# Designing a minibinder for a bacterial anti-sigma factor antagonist

A loop phenylalanine is the landmark of this site on a bacterial anti-sigma factor antagonist. It lies among hydrophobic helix residues bordered by charged side chains, facing a 63-residue, two-helix minibinder. Every structure and binding outcome here comes from computation, not experiment.

Target: MEILKTEEHGVIILSPDGRLDSNSAPILEQEIGLIDSDDKGHHLLLDFSRVEYISSAGLRVVLKTVKERQTASKAFAVSNMQDHVREVFEISGFDSYVTIHHDTLKAIESFKV

Starting binder: MFRDRPLTKEERERLLDDYAEIAEEIWHRIIRARRDGDREGERRLRARARRLSRRFKRLYFRP

Predicted complex (target, then binder):
Amino acid sequence: MEILKTEEHGVIILSPDGRLDSNSAPILEQEIGLIDSDDKGHHLLLDFSRVEYISSAGLRVVLKTVKERQTASKAFAVSNMQDHVREVFEISGFDSYVTIHHDTLKAIESFKV
Amino acid sequence: MFRDRPLTKEERERLLDDYAEIAEEIWHRIIRARRDGDREGERRLRARARRLSRRFKRLYFRP
């Protein structure tokens, strides 16, 4: 799995490509951990436009990230979920805890104060 | 008997792991029911998923 990392307007954007499963989810978790350890106060956006599948391992990483960034008072959102991936979050009711945007530009704008 | 104390870090991680695995199992069953045209089965499974996640959210996302 490749993860593209970009930065726009104080937001770090991680864009995973492919499947978030037990093999690849740790790669994403490690990248998030590196951003969190740097502690520069950046907002974090996961761009899921190229994420085709999410397993329990992927869900675990997202939910853990929500909790950890909530505890640290750091903003976090996910954008561009494909319909079937979005449904996983809606079935679980986590759309009330995970800020989900239809597109990345709206997500970036939502972080601006 | 219920617990008043906050969860330990280990208890929160176990709760998250257990929830994520069960949730994945339920959504796979929902997808199968929908593909099979089993509307009542899908509806029951969705209700089950909502009940499970409400309990998990109360415990895991406490302030």

Each round makes replacements in the running best binder and is judged against it.

## The faces of the two helices

Round 1 changes arginine 55 to tyrosine, and the predicted effect is neutral. Neither side chain makes steady contact with the target from this spot on the second helix. The starting design remains the running best.

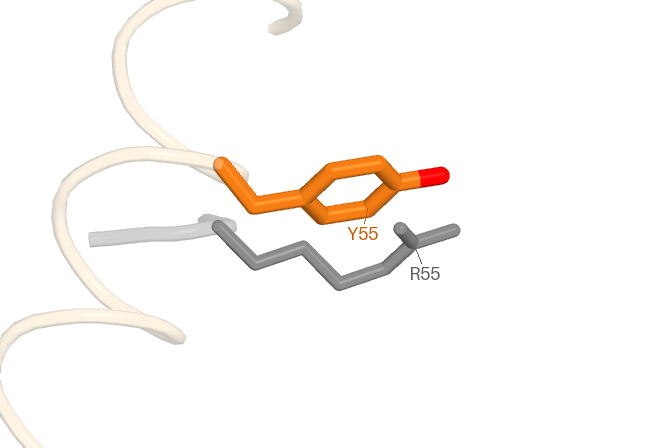
Arginine 55 to tyrosine, with the old side chain gray and the new one orange; target residues, blue in close-ups, are too distant to appear. Dashes in these pictures mark polar contacts in a single prediction; the text counts only contacts that most of the models share.

Round 2 combines glutamate 21 to tyrosine, arginine 46 to alanine and phenylalanine 56 to tyrosine, and is predicted to diminish binding. Position 21 only grazes the target either way. Ala46 gives up a salt bridge to target Glu87, while Tyr56 keeps target Phe94 but loses Leu63. Either loss could matter, and the set is dropped.

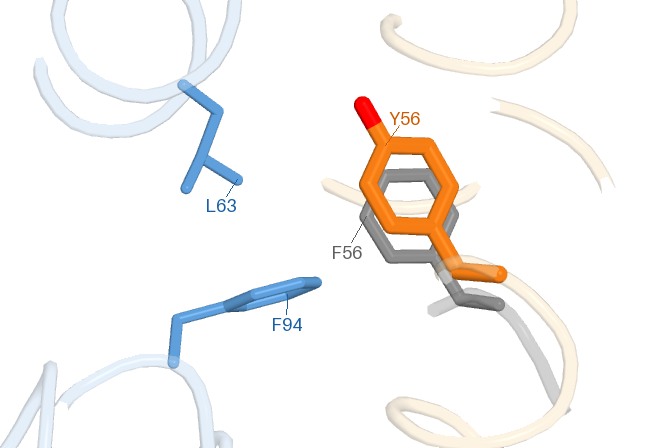
Phenylalanine 56 to tyrosine, beside target Leu63 and Phe94.

In round 3, tryptophan 27 to phenylalanine leaves predicted binding about level. The smaller ring on the first helix still covers target Val88 and Ile91, trading Leu59 for Glu87. The full bulk of tryptophan seems unnecessary, though it stays in the running best.

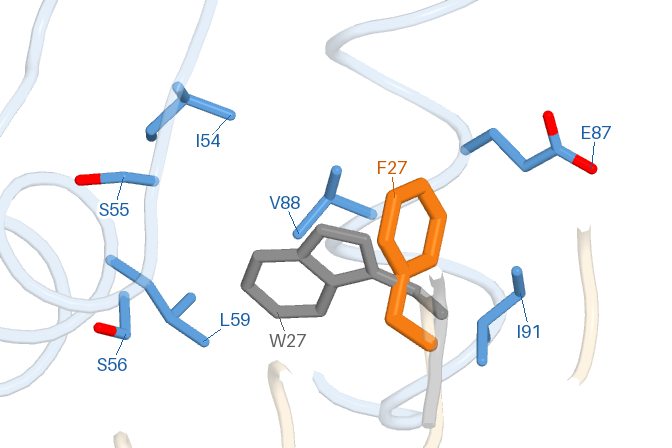
Tryptophan 27 to phenylalanine, near target Leu59, Glu87, Val88 and Ile91.

## Polar contacts around the hydrophobic patch

Round 4 makes three replacements, glutamate 13 to lysine, aspartate 17 to alanine and serine 53 to glutamate, with a strongly negative predicted effect. Binder Asp17 had paired with target Arg60, and Ser53 had hydrogen-bonded to the backbone of target Ser92. Removing acids near the target's basic Arg60 and Lys64 may hurt, as may crowding Ser92. The variant cannot be placed reliably, so the cause stays open and the set is discarded.

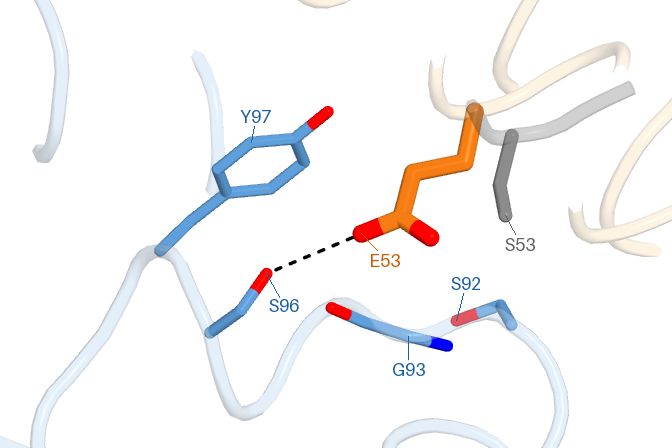
Serine 53 to glutamate, near target Ser92, Gly93 and Tyr97.

Round 5, with leucine 16 to alanine, glutamate 24 to arginine and arginine 34 to histidine, is predicted to diminish binding sharply. In the running best, Leu16 rests against target Arg60, Leu63 and Lys64, Glu24 hydrogen-bonds to target Ser56, and Arg34 pairs with target Glu87. This variant also lacks a dependable docked structure, and no single replacement can be blamed. All three original residues stay.

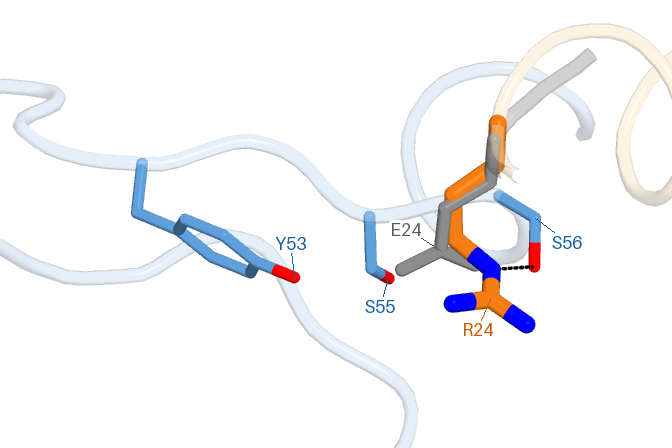
Glutamate 24 to arginine, by target Tyr53, Ser55 and Ser56.

## The surface from target Leu59 to Phe94

Round 6 changes phenylalanine 56 to alanine alone, and the predicted effect is negative. The ring had lain against target Leu63 and Phe94, whereas the methyl group hardly reaches Phe94. A new salt bridge from binder Glu13 to target Arg60 apparently cannot offset the lost hydrophobic burial, so Phe56 is retained.

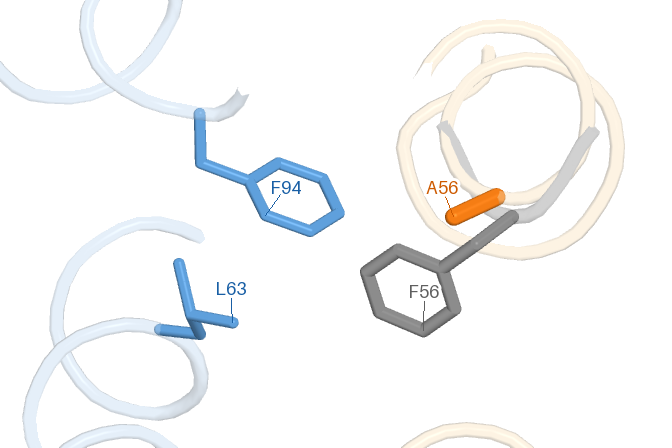
Phenylalanine 56 to alanine, opposite target Leu63 and Phe94.

Arginine 50 to tyrosine, in round 7, makes little predicted difference. The arginine only brushes target Ile91 and the tyrosine finds no lasting partner. The running best is unchanged.

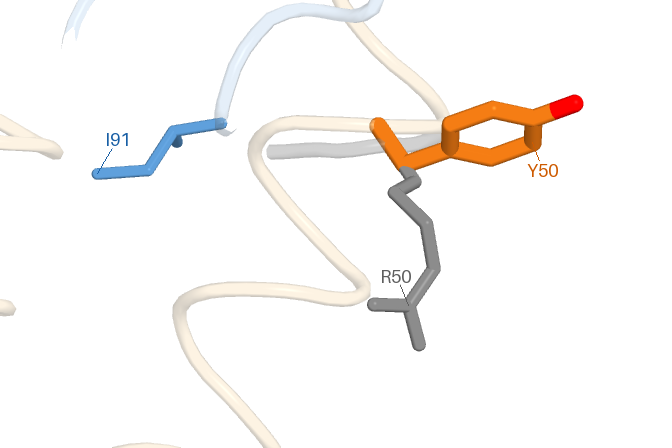
Arginine 50 to tyrosine, near target Ile91.

Round 8 changes alanine 23 to valine and is predicted to boost binding greatly. Alanine had no steady contact from the first helix, but valine reaches target Leu59, Ile91 and Ser92, probably filling a gap with its branched, nonpolar side chain. Nearby, binder Ala20 gains target Leu59, and binder Tyr19 leaves Phe94 while adding contacts with Ser92. Although binder Ser53 loses its hydrogen bond and Phe56 loses target Leu63, this becomes the running best.

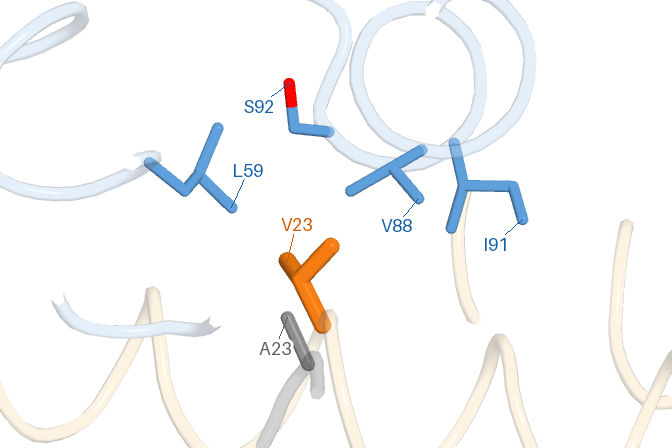
Alanine 23 to valine, among target Leu59, Val88, Ile91 and Ser92.

Round 9 brings together arginine 12 to alanine, tyrosine 19 to phenylalanine and tryptophan 27 to histidine, and the predicted effect is positive. Position 12 stays clear of the target. Phe19 gives up a hydrogen bond to the backbone of target Ser92 but adds packing against Phe94. His27 loses target His84, keeps Val88 and Ile91, and hydrogen-bonds to Glu87, while binder Ser53 recovers its bond to Ser92. A nonpolar ring in the patch and a polar ring at its edge plausibly suit the surface, but their shares cannot be separated. All three are carried forward.

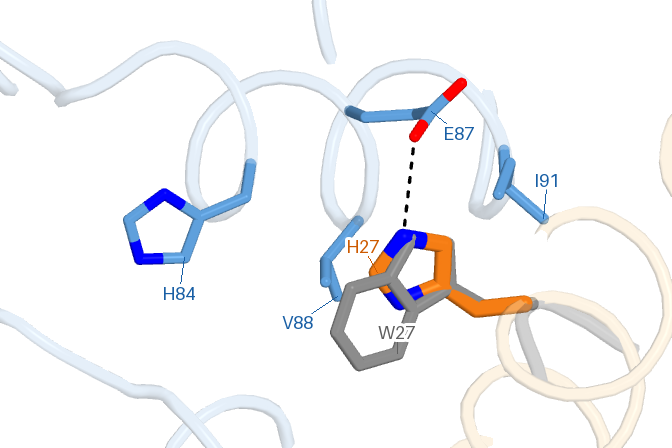
Tryptophan 27 to histidine, beside target His84, Glu87, Val88 and Ile91.

## The rim of the interface

In round 10, arginine 50 to alanine has a neutral predicted effect and is not adopted. Neither residue engages the target, and together with the earlier tyrosine this suggests a tolerant position.

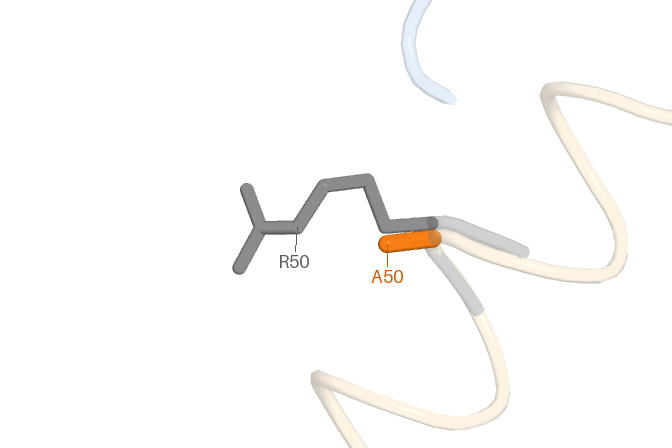
Arginine 50 to alanine, with no target residue near enough to draw.

Round 11 tries glutamate 24 to threonine, arginine 34 to histidine and lysine 57 to tyrosine, which together are predicted to diminish binding. Binder Glu24 had hydrogen-bonded to target Tyr53 and to both the side chain and backbone of Ser56, and the shorter threonine makes none of these bonds. His34 loses the salt bridge to target Glu87. Tyr57 gains target Leu63, loses Phe94, and moves its hydrogen bond from the backbone of Gly93 to that of Ser92. The polar losses may outweigh the new packing, and the set is dropped.

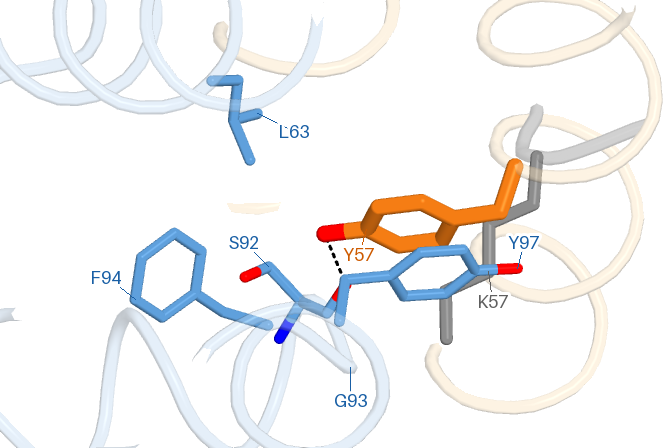
Lysine 57 to tyrosine, among target Leu63, Ser92, Gly93, Phe94 and Tyr97.

Predicted binding is essentially unchanged by glutamate 21 to alanine in round 12. Both side chains merely skim target Ser56, so this acid seems to contribute little. The running best stands.

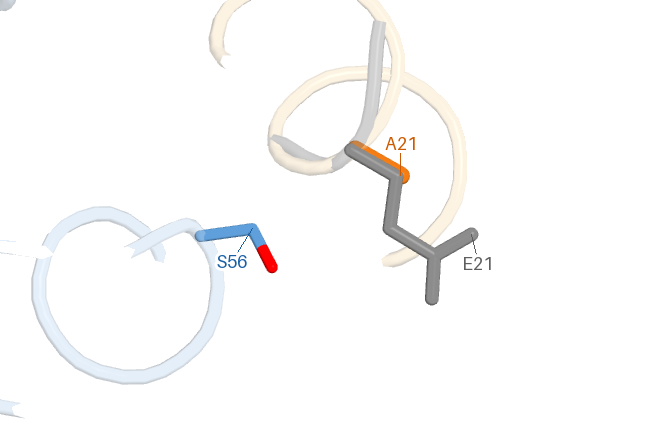
Glutamate 21 to alanine, near target Ser56.

## The binder's tail and central contacts

For round 13, with alanine 20 to glutamine, glutamate 24 to arginine and phenylalanine 61 to alanine, the predicted effect is strongly negative. In the binder's tail, Phe61 had touched target Val66, Lys67, Gln70, Phe94 and Tyr97, and alanine holds none of them. The binder shifts, with Gln20 bonding to target Ser92 and Arg24 to the backbone of target Ile54 in place of the glutamate's network. Binder Val23 also leaves target Leu59. The disruption may have several sources, and nothing is kept.

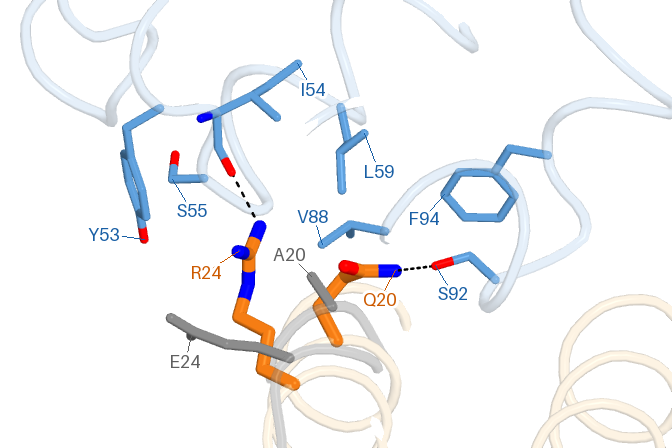
Glutamate 24 to arginine and alanine 20 to glutamine, with the old binder laid onto the new pose, near target Tyr53, Ile54, Leu59 and Ser92.

Round 14 combines valine 23 to proline, lysine 57 to alanine and phenylalanine 61 to methionine, and is predicted to diminish binding severely. Pro23 still contacts target Leu59 and Ser92, but proline lacks a backbone amide hydrogen and may distort the helix. Ala57 loses the bond to target Gly93 and touches only Tyr97, while Met61 retains only target Val66. Thinner coverage of this end of the site could contribute, and the set is discarded.

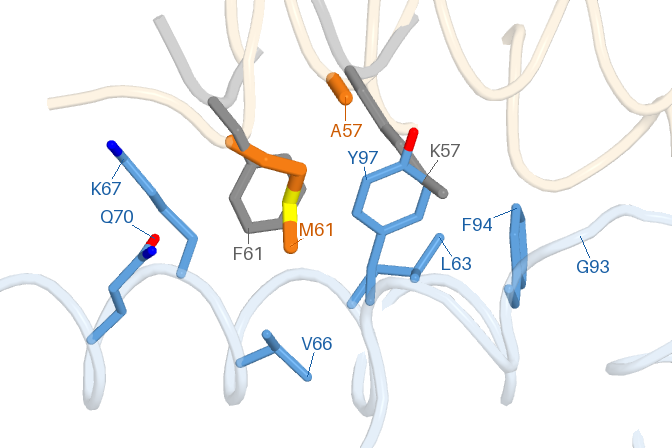
Phenylalanine 61 to methionine and lysine 57 to alanine, near target Val66, Gly93, Phe94 and Tyr97.

Alanine 49 to leucine, in round 15, has a negative predicted effect. From the second helix, leucine adds target Ser92 to the existing Ile91 contact, but binder Phe19 loses Ser92 and binder Ile30 loses Ile91. The larger side chain seems to displace its neighbors, so alanine stays.

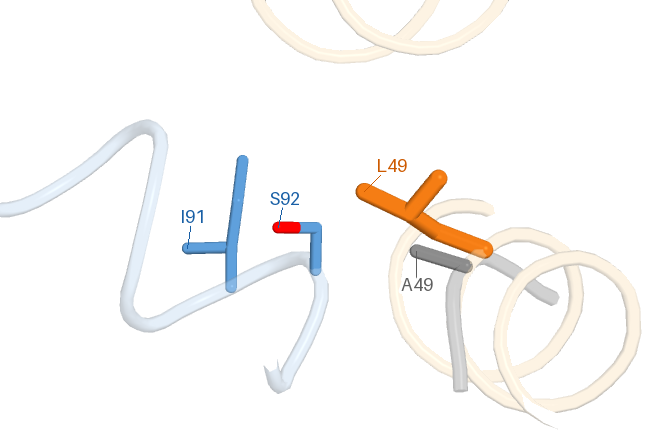
Alanine 49 to leucine, against target Ile91 and Ser92.

Round 16 changes phenylalanine 19 to lysine, isoleucine 26 to valine and phenylalanine 61 to glutamate, with a strongly negative predicted effect. Lys19 hydrogen-bonds to the backbone of target Ser92 but loses Phe94, and Glu61 makes no stable contact. Position 26 remains marginal to target Ile91. Exchanging two rings for charges probably suits this hydrophobic surface poorly, and the running best is retained.

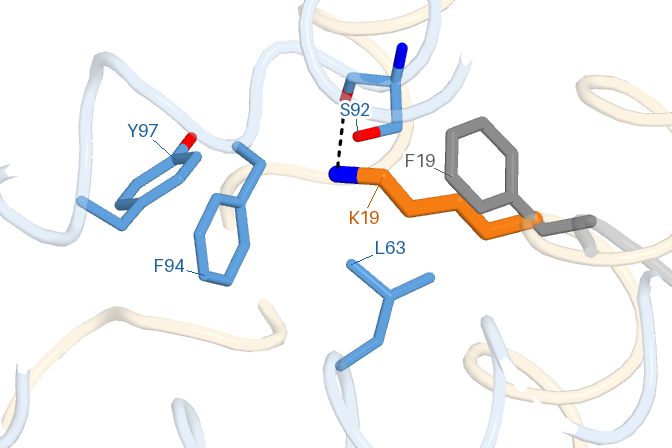
Phenylalanine 19 to lysine, near target Leu63, Ser92, Phe94 and Tyr97.

In round 17, tyrosine 60 to asparagine is predicted to diminish binding. At the end of the second helix, asparagine preserves the backbone hydrogen bond to target Lys67 and adds another bond, but loses the ring's packing against that lysine. Binder Phe61 also loses target Gln70. An exposed hydrogen bond may be worth less than this packing, and Tyr60 stays.

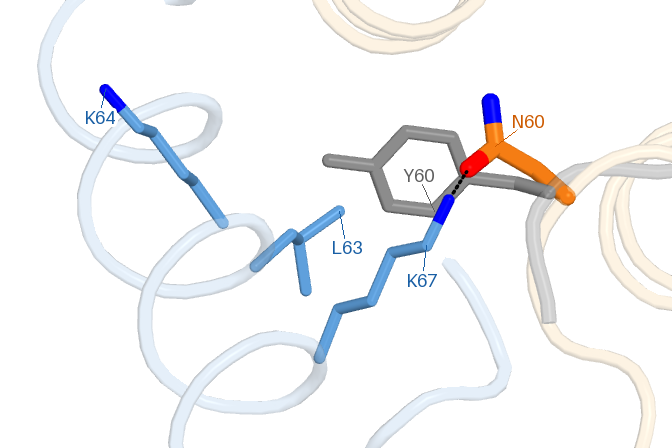
Tyrosine 60 to asparagine, beside target Leu63, Lys64 and Lys67.

## What the target asks of a binder

The overall best comes from round 9 and carries Ala12, Phe19, Val23 and His27. It is predicted to bind far better than the start, with a confidently modelled interface.

Final binder: MFRDRPLTKEEAERLLDDFAEIVEEIHHRIIRARRDGDREGERRLRARARRLSRRFKRLYFRP

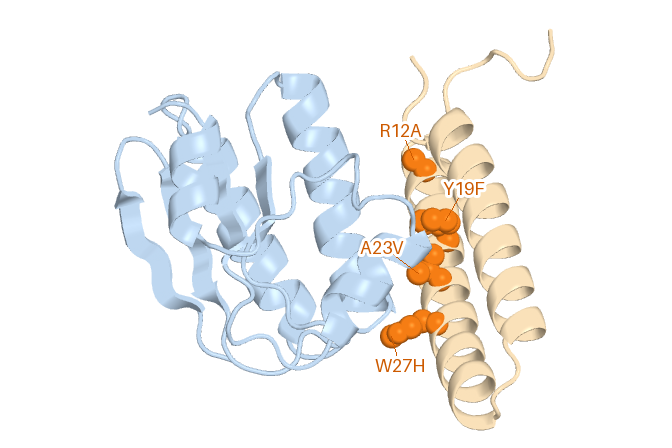
The final complex, with the target pale blue, the binder pale orange and side chains that differ from the start as orange spheres.

The predictions favor closely fitted hydrophobic packing. The clearest single replacements support valine at binder position 23 against target Leu59 and Ser92, phenylalanine at 56 against Phe94, small alanine at 49 against Ile91, and tyrosine at 60 along Lys67. Position 27 accepts several rings over target Val88 and Ile91, with histidine also bonding to Glu87.

Evidence from grouped replacements is less direct. It favors keeping binder Leu16, Phe19 and Phe61 across the target surface from Leu63 to Tyr97, and a small residue at 20. The modelled polar anchors are binder Asp17 to target Arg60, Glu24 to Tyr53 and Ser56, Arg34 and Arg46 to Glu87, and Ser53 and Lys57 to the backbone of Ser92 and Gly93.

Binder positions 21, 50 and 55 appear tolerant. The predictions argue against stripping rings or adding charges at the hydrophobic patch, crowding position 49, placing proline in the first helix, and removing several polar anchors at once.